The target is 6008_t:CDS:1, a protein from Glomeromycetes fungi, or possibly one domain of it. Its binding site is a helical surface that mixes charged side chains, many of them lysines, with hydrophobic ones.

The target sequence: MTYINEPKGNYYIIADHLRTTIFALADGATFEPKGRGYILRKLVKKATLLSHLLHLNSEHLQKISEKLIEVNASYYQHLKEKEVLIISELKKEIEKNQKFIVRTNQELEKYYTPEIMAEDIFF

The starting binder, an antibody Fv: VH: EVQLVESGGGLVQPGGSLRLSCAASGFDIDDYLIHWVRQAPGKGLEWVAGILALIDLAYYADSVKGRFTISADTSKNTAYLQMNSLRAEDTAVYYCARGSDYGTPGFAYWGQGTLVTVSS VL: DIQMTQSPSSLSASVGDRVTITCRASQFVSSDDLAWYQQKPGKAPKLLIYGASNLQSGVPSRFSGSGSGTDFTLTISSLQPEDFATYYCQQLHRLPLTFGQGTKVEIK

Folding the sequences together gives this model.
């Protein structure tokens, strides 16, 4: 099974993995080569690769992350307090993973029309 | 420490099938692109297929599309090349190679190769 | 598809000679996406240069790469007996990934 043909599911996975990472970073987790930190690195890597399939860049992922913090901050106040740290760490990790992206041919454009906005996923 | 080991090559008749394996050690295949590159006797290198196992994303050369399938089993840290409808021109040494990490392009690690001979 | 054409197809040179191999792409290739390999008979290719000009770890400093756009060059500043091999360029800019046809270097 390939992720190329599941654009709505890919938006959900991106949002889920970013949310999980945001909460972990807020609780003091760090990106590490082993253990729990490695799991977080893998979640961000997967979110970044799937975002490439949807023609989303690092700025789009940053805005999704900011929105995730905003919608959860009323219940989890420390997310907003730590937002600058969380976004900074996410941005660094996302940029590392964008080097990993292999240029794909025009087949991705055939399957993904940007009809679904990130805000549609959160609701 | 990083090692790739191919297996599964052999002699097969035209129209037959073979499955090649690329067993990886020293790294997690989810973290890298894994490629198959072949070399016909006395000829140059030809890229065949690549896979990004983390998101199950596979790519193929036009010469093998529809006949070959690249896959990965992350629990065994192994990539596979299923070759169907084999032809004489598929005769080659098949290498697996590890692609870039974090955008460092180039295949820094290669296996020793496994020979596939397609002949009557 | 991006065709990679190497020149020359083969050459003979003496130990100590400066050897230059060129690789021409049929269309634009980012320098970040150009690699050079050495292959000896019966062995897998060995990465020499990545990103057109970056020396892979463990590769002798007599090897160097240059170029951009469509024209790339591998240089061996002082040929050694162990440099007898076939050399390939590769573009990783666009699928399908493609190699040059190879340049065989023989030592007199």
């Amino acid at each position: 099974m390939t992720y190329i043909n599941e654009p709505k599911g890919n938006y959900y996975i991106i949002a889920d993995h970013l949310r999980t990472t945001i909460f972990a970073l807020a609780d003091g987790a760090t990106f590490e080569p082993k253990g729990r930190g490695y799991i977080l690195r893998k979640l961000v890597k997967k979110a970044t690769l799937l975002s490439h399939l949807l023609h989303l860049n690092s700025e789009h992922l940053q805005k999704i992350s900011e929105k995730l913090i905003e919608v959860n901050a009323s219940y989890y106040q420390h997310l907003k307090e730590k937002e600058v740290l969380i976004i900074s760490e996410l941005k660094k990790e996302i940029e590392k993973n964008q080097k990993f992206i292999v240029r794909t041919n025009q087949e991705l454009e055939k399957y993904y029309t940007p009809e679904i906005m990130a805000e549609d996923i959160f609701f | 420490e990083v090692q790739l080991v191919e297996s599964g090559g052999g002699l097969v008749q035209p129209g037959g099938s073979l499955r090649l394996s690329c067993a990886a050690s020293g790294f997690d295949i989810d973290d890298y692109l894994i490629h198959w590159v072949r070399q016909a006797p006395g000829k140059g290198l030809e890229w065949v297929a690549g896979i990004l196992a983390l998101i199950d994303l596979a790519y193929y050369a036009d010469s093998v599309k529809g006949r070959f399938t690249i896959s990965a089993d992350t629990s065994k840290n192994t990539a596979y090349l299923q070759m169907n409808s084999l032809r004489a021109e598929d005769t080659a040494v098949y290498y697996c190679a590890r692609g870039s990490d974090y955008g460092t392009p180039g295949f820094a690690y290669w296996g020793q190769g496994t020979l596939v001979t397609v002949s009557s | 598809d991006i065709q990679m054409t190497q020149s020359p197809s083969s050459l003979s040179a003496s130990v100590g000679d400066r050897v230059t191999i060129t690789c021409r792409a049929s269309q634009f290739v980012s320098s970040d996406d150009l690699a050079w390999y050495q292959q000896k008979p019966g062995k897998a290719p060995k990465l020499l240069i990545y990103g057109a000009s970056n020396l892979q770890s463990g590769v002798p400093s007599r090897f160097s790469g240059s170029g951009s756009g469509t024209d790339f060059t591998l240089t061996i500043s002082s040929l050694q007996p162990e440099d007898f091999a076939t050399y390939y360029c590769q573009q990783l800019h666009r699928l399908p990934l493609t190699f040059g046809q190879g340049t065989k270097v023989e030592i007199k």

Antibody residues are labeled VH or VL, and unlabeled residues belong to the target. Numbering is sequential along each chain. All structures and outcomes here come from computation rather than experiment.

At the start, VH Asp28, VH Asp30 and VH Asp31 of CDR-H1 form salt bridges with Lys42 or Lys45. In CDR-H2, VH Leu54 lies against Lys45 and Lys46, and VH Ile55 reaches Leu49 and Leu50. Each step mutates the best design so far, called the template.

Step 1 tests VH Tyr32Glu and VH Leu33Ile against the template: predicted binding is far weaker. The tyrosine grazes Phe100 and the leucine rests on Val102, but the variant cannot be placed reliably. Either the added charge or the altered branching could be responsible.

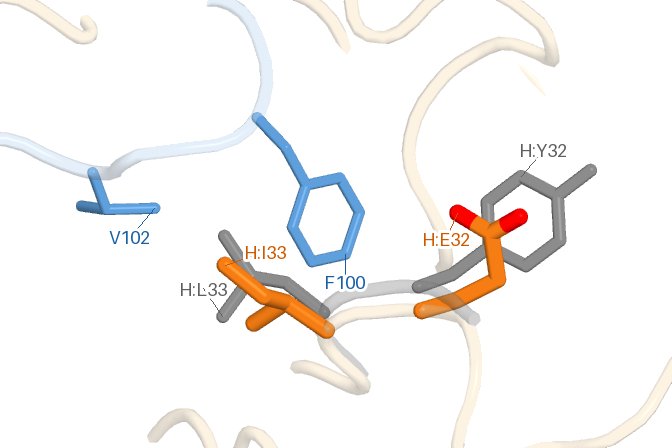
VH Tyr32Glu and VH Leu33Ile near Phe100 and Val102, with old side chains gray, new ones orange and target residues blue. Throughout, dashed lines are the polar contacts of just the one model drawn; the text goes by what most predictions agree on, which may be fewer bonds.

When VH Leu33Phe and VH Thr104Val are modeled in step 2, the complex is stabilized. The pose shifts, and where the leucine met Val102, the phenylalanine lies against Glu107, Leu108 and Tyr111. The valine only brushes Gln106, replacing a threonine with no steady partner. VH Asp31 trades its Tyr38 hydrogen bond for contacts with Lys42, Phe100 and Arg103. The broad aromatic ring plausibly helps, though neither mutation is tested alone. Both enter the template.

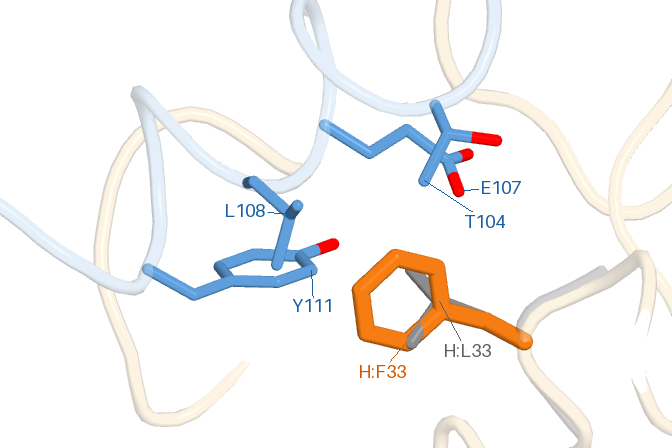
VH Leu33Phe with Thr104, Glu107, Leu108 and Tyr111 of the target.

In step 3, the predicted outcome of VH Gly103Ser and VH Pro105Asn is a large loss. The asparagine hydrogen-bonds to Arg103, where the proline only skimmed Glu107, but the serine loses the glycine's faint contacts. The antibody shifts, and VH Asp31 and VH Tyr32 let go of Arg103. Glycine and proline strongly influence backbone shape, so CDR-H3 may depend on one or both.

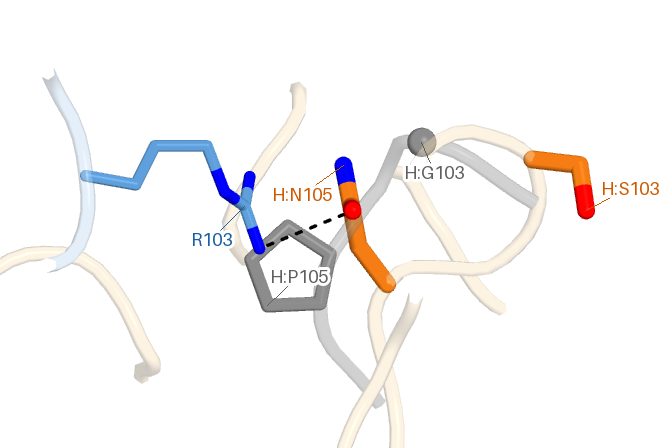
VH Gly103Ser and VH Pro105Asn beside Arg103.

Step 4 sets VH Ile55Tyr and VL Leu92Glu against the template: far weaker in the prediction. The isoleucine nestles among Lys46, Leu49 and Leu50, while the leucine lightly touches Lys110 and Tyr111. No dependable pose emerges. Tyrosine may be too bulky for that hydrophobic patch, though the glutamate could also contribute.

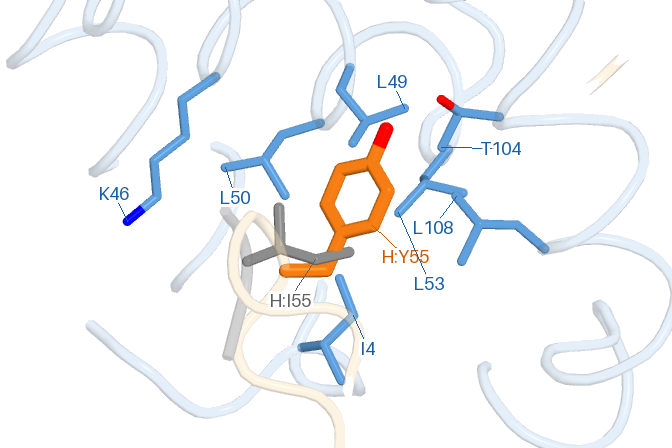
VH Ile55Tyr among Lys46, Leu49, Leu50 and Leu53.

When step 5 models VH Ile55Asp with VL Leu95Phe, the complex is greatly destabilized, and its arrangement is uncertain. Aspartate would bring a charge against Leu49 and Leu50, probably a costly place to shed water. The phenylalanine also replaces a leucine that sits against Tyr111.

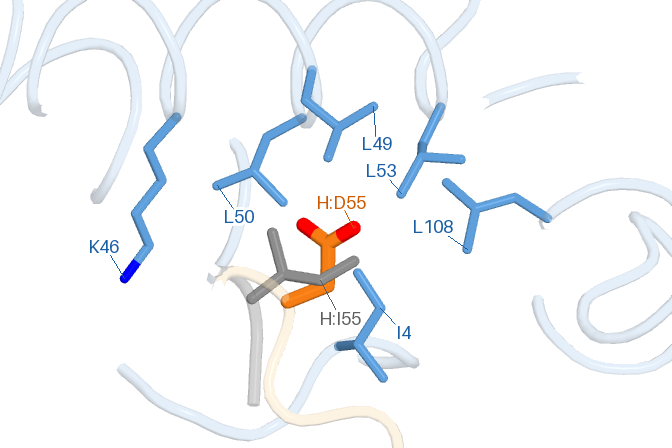
VH Ile55Asp with Lys46, Leu49 and Leu50.

The computed result of VH Tyr32Val and VL Leu95Tyr, in step 6, is a steep loss of engagement. The valine gives up the old ring's packing on Arg103, and the new tyrosine leaves Tyr111 to graze Thr104 and Gln106. In the shifted pose, VH Asp31 regains Tyr38 but loses Lys42, Phe100 and Arg103, apparently a poor exchange.

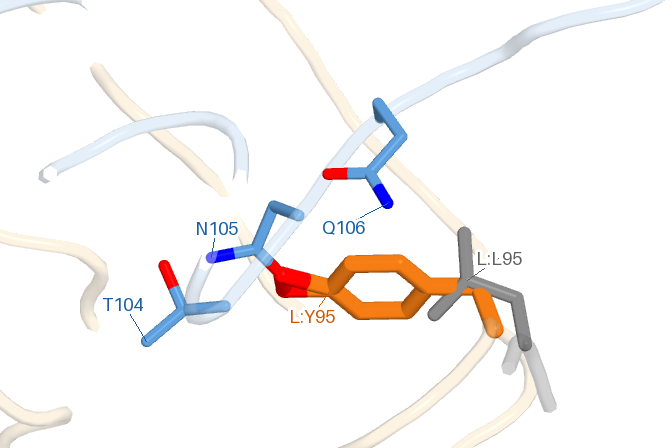
VL Leu95Tyr near the target's Thr104, Asn105 and Gln106.

Step 7 compares VH Leu54Tyr and VL Asp33Trp with the template: expected binding is far weaker. The leucine fits against Lys45, Lys46 and Phe100, and the aspartate forms a salt bridge with Lys110. The variant has no trustworthy pose, but tryptophan cannot keep that charge pair, and tyrosine may crowd the leucine's niche.

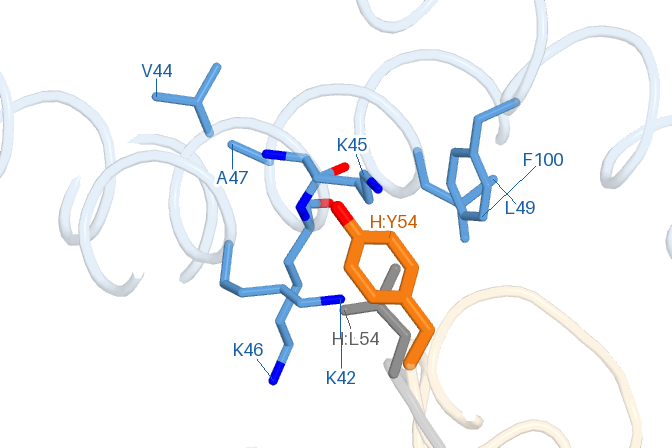
VH Leu54Tyr with Lys45, Lys46, Leu49 and Phe100.

Modeling VH Leu54Trp and VH Asp101Trp in step 8 strongly destabilizes the complex, leaving no clear placement. An even larger ring now replaces the leucine beside Lys45, Lys46 and Phe100, again suggesting limited room. The aspartate only brushes Arg103, although its charge may suit this basic surface.

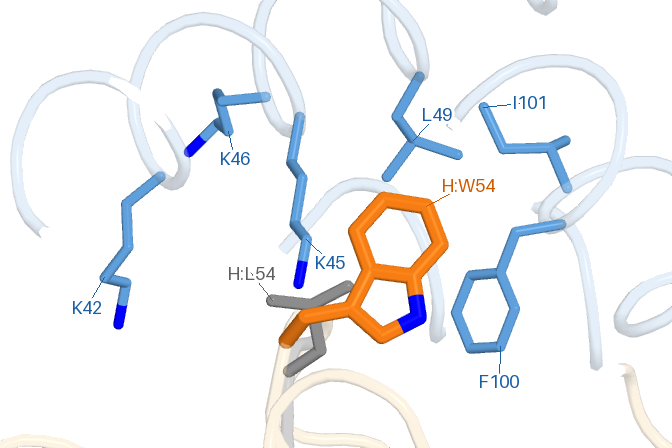
VH Leu54Trp beside Lys42, Lys45, Lys46 and Phe100.

For VH Leu52Val and VH Ile55Thr in step 9, the predicted outcome is a large loss. The original side chains cover Leu108 and the patch around Leu49 and Leu50, respectively. Both replacements are smaller, and threonine is more polar, so reduced hydrophobic contact is a likely cause, though no reliable pose confirms it.

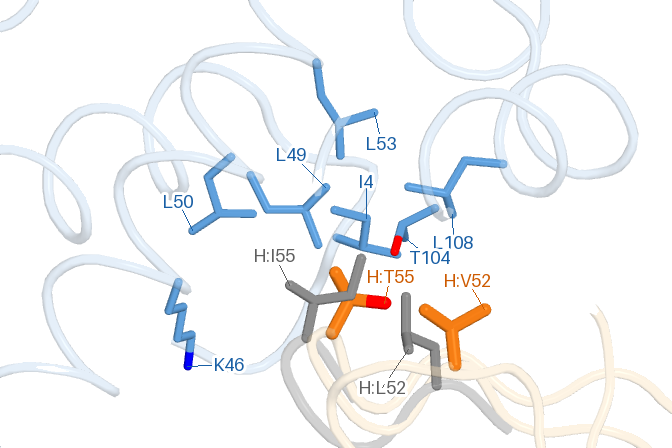
VH Leu52Val and VH Ile55Thr with Leu49, Leu50 and Leu108.

Step 10 weighs VH Tyr32Gly and VH Gly103Ile against the template: computed binding is far weaker, with the pose unresolved. One mutation removes the ring resting on Arg103. The other adds bulk where glycine just reaches Arg103 and Gln106. Either could also reshape its loop.

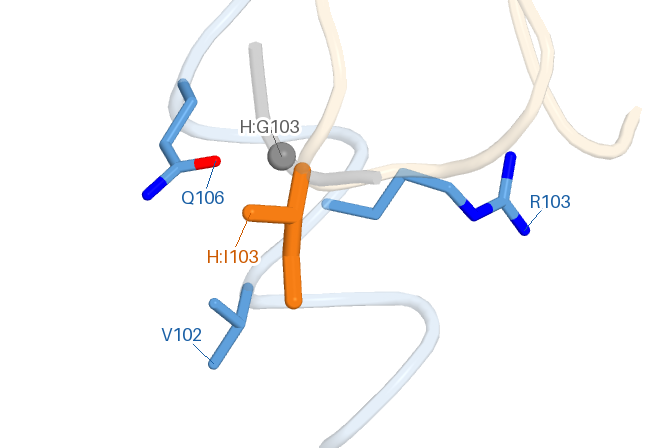
VH Gly103Ile near Val102, Arg103 and Gln106.

When VH Asp31Asn and VH Gly103Leu are modeled in step 11, the complex is sharply destabilized and finds no convincing arrangement. The aspartate pairs with Lys42 and Lys45, salt bridges that neutral asparagine cannot make. The glycine near Arg103 is replaced too, so charge may not be the whole explanation.

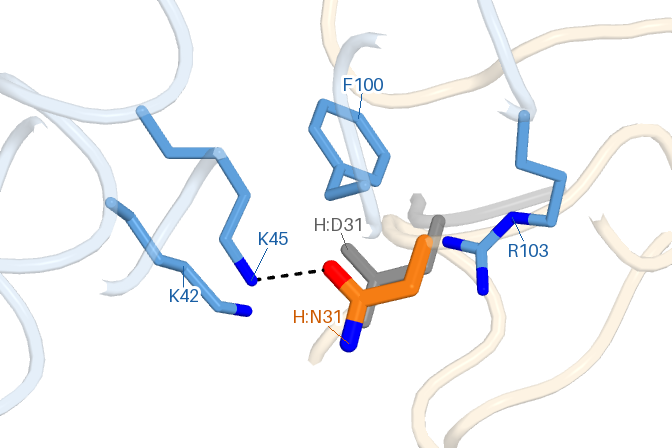
VH Asp31Asn with Lys42, Lys45, Phe100 and Arg103.

In step 12, the predicted outcome of VH Asp28Glu and VH His35Ile is essentially no change. The aspartate bonds with Tyr38 and Lys42, whereas the longer glutamate merely skims Tyr38. Neither residue at VH position 35 holds a steady contact. As the pose shifts, CDR-H1 loses contacts with Phe100 and Arg103, but VH Asp31 gains hydrogen bonds to Tyr38 and Lys45, which may compensate. The template stays as it is.

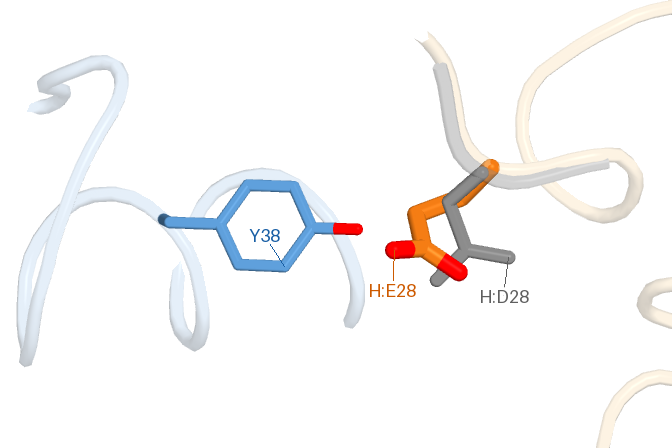
VH Asp28Glu beside Tyr38.

Step 13 tries VH Leu54Asp and VH Tyr102Asp against the template: far weaker predicted binding, and no credible pose. Aspartate might seem a natural partner for Lys45 and Lys46, but the leucine probably uses their hydrocarbon stems, along with Phe100. Losing the tyrosine, which lightly touches Arg103, may add to the cost.

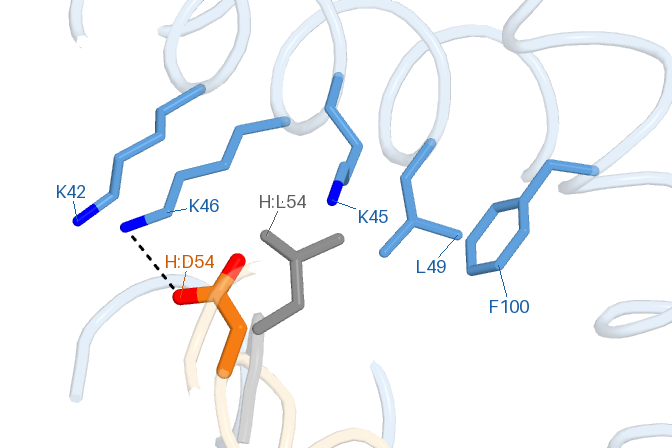
VH Leu54Asp among Lys42, Lys45, Lys46 and Phe100.

With VH Phe33Ile and VH Ser100Ile modeled in step 14, the complex is heavily destabilized and its geometry is unclear. The phenylalanine spans Glu107, Leu108 and Tyr111, a surface that shorter, branched isoleucine probably cannot cover. The serine makes only glancing contact with Arg103.

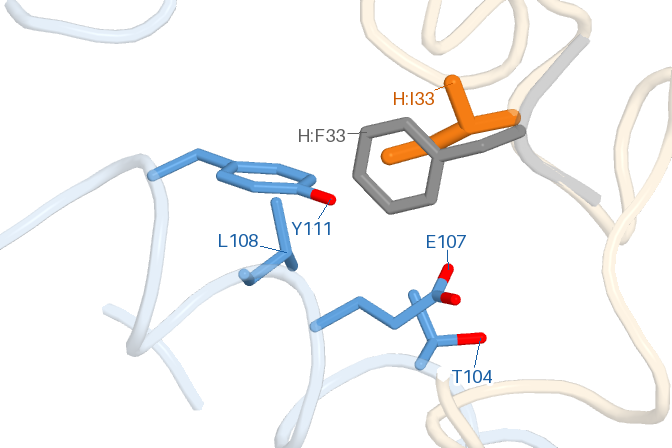
VH Phe33Ile facing Glu107, Leu108 and Tyr111.

The predicted outcome of VH Tyr32Phe and VH Gly99Val, in step 15, is an improvement. Their own contacts do not explain it: phenylalanine loses the tyrosine's packing on Arg103, and VH position 99 has no steady partner before or after. Elsewhere, VH Asp101 gains a salt bridge with Lys99, VH Tyr102 settles on Phe100, and VH Asp28 packs against Tyr38, while VH Asp31 releases Arg103 and VH Leu57 leaves Ile4. The pair may act indirectly by adjusting the loops. Both mutations join the template.

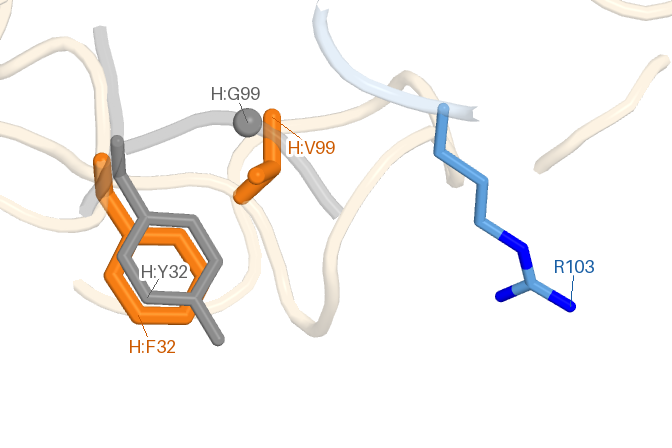
VH Tyr32Phe and VH Gly99Val with Arg103.

Step 16 compares VH Phe33Met and VL Leu92Glu with this template: far weaker in the model, without a settled pose. Flexible methionine replaces the flat ring on Glu107 and Leu108. The leucine has backbone hydrogen bonds with Lys110 and Tyr111, which glutamate might disturb by moving the loop.

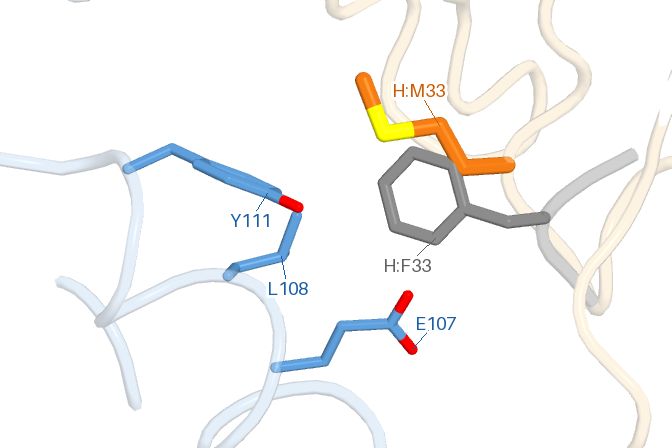
VH Phe33Met near Glu107, Leu108 and Tyr111.

The best design is the one from step 15, carrying VH Tyr32Phe, VH Leu33Phe, VH Gly99Val and VH Thr104Val. It is predicted to bind far better than the start, with moderate confidence in the modeled interface.

Its sequence: VH: EVQLVESGGGLVQPGGSLRLSCAASGFDIDDFFIHWVRQAPGKGLEWVAGILALIDLAYYADSVKGRFTISADTSKNTAYLQMNSLRAEDTAVYYCARVSDYGVPGFAYWGQGTLVTVSS VL: DIQMTQSPSSLSASVGDRVTITCRASQFVSSDDLAWYQQKPGKAPKLLIYGASNLQSGVPSRFSGSGSGTDFTLTISSLQPEDFATYYCQQLHRLPLTFGQGTKVEIK

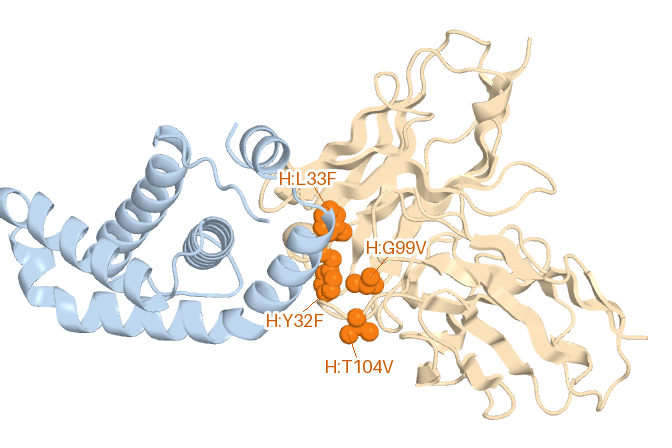
The final complex, with the target pale blue, the antibody pale orange and the mutated side chains as orange spheres.

Against this target, the predictions favor hydrophobic packing supported by acidic partners for the lysines. The packing calls for medium-sized aliphatic residues in CDR-H2, with VH Leu54 against Lys45, Lys46 and Phe100, and VH Ile55 against Leu49 and Leu50. Aromatic rings suit VH position 33, on Glu107 and Leu108, and VH position 102, on Lys99, Phe100 and Arg103. VH Tyr59 and VL Leu95 hold Tyr111. Among the acids, VH Asp31 pairs with Lys45, VH Asp101 with Lys99 and VL Asp33 with Lys110.

Because the mutations come in pairs, warnings about single positions remain tentative. The predictions disfavor large rings or charges at VH positions 54 and 55, smaller side chains at VH positions 52 and 55, losing the ring at VH position 32 or 33, neutralizing those lysine-binding aspartates, and replacing VH Gly103.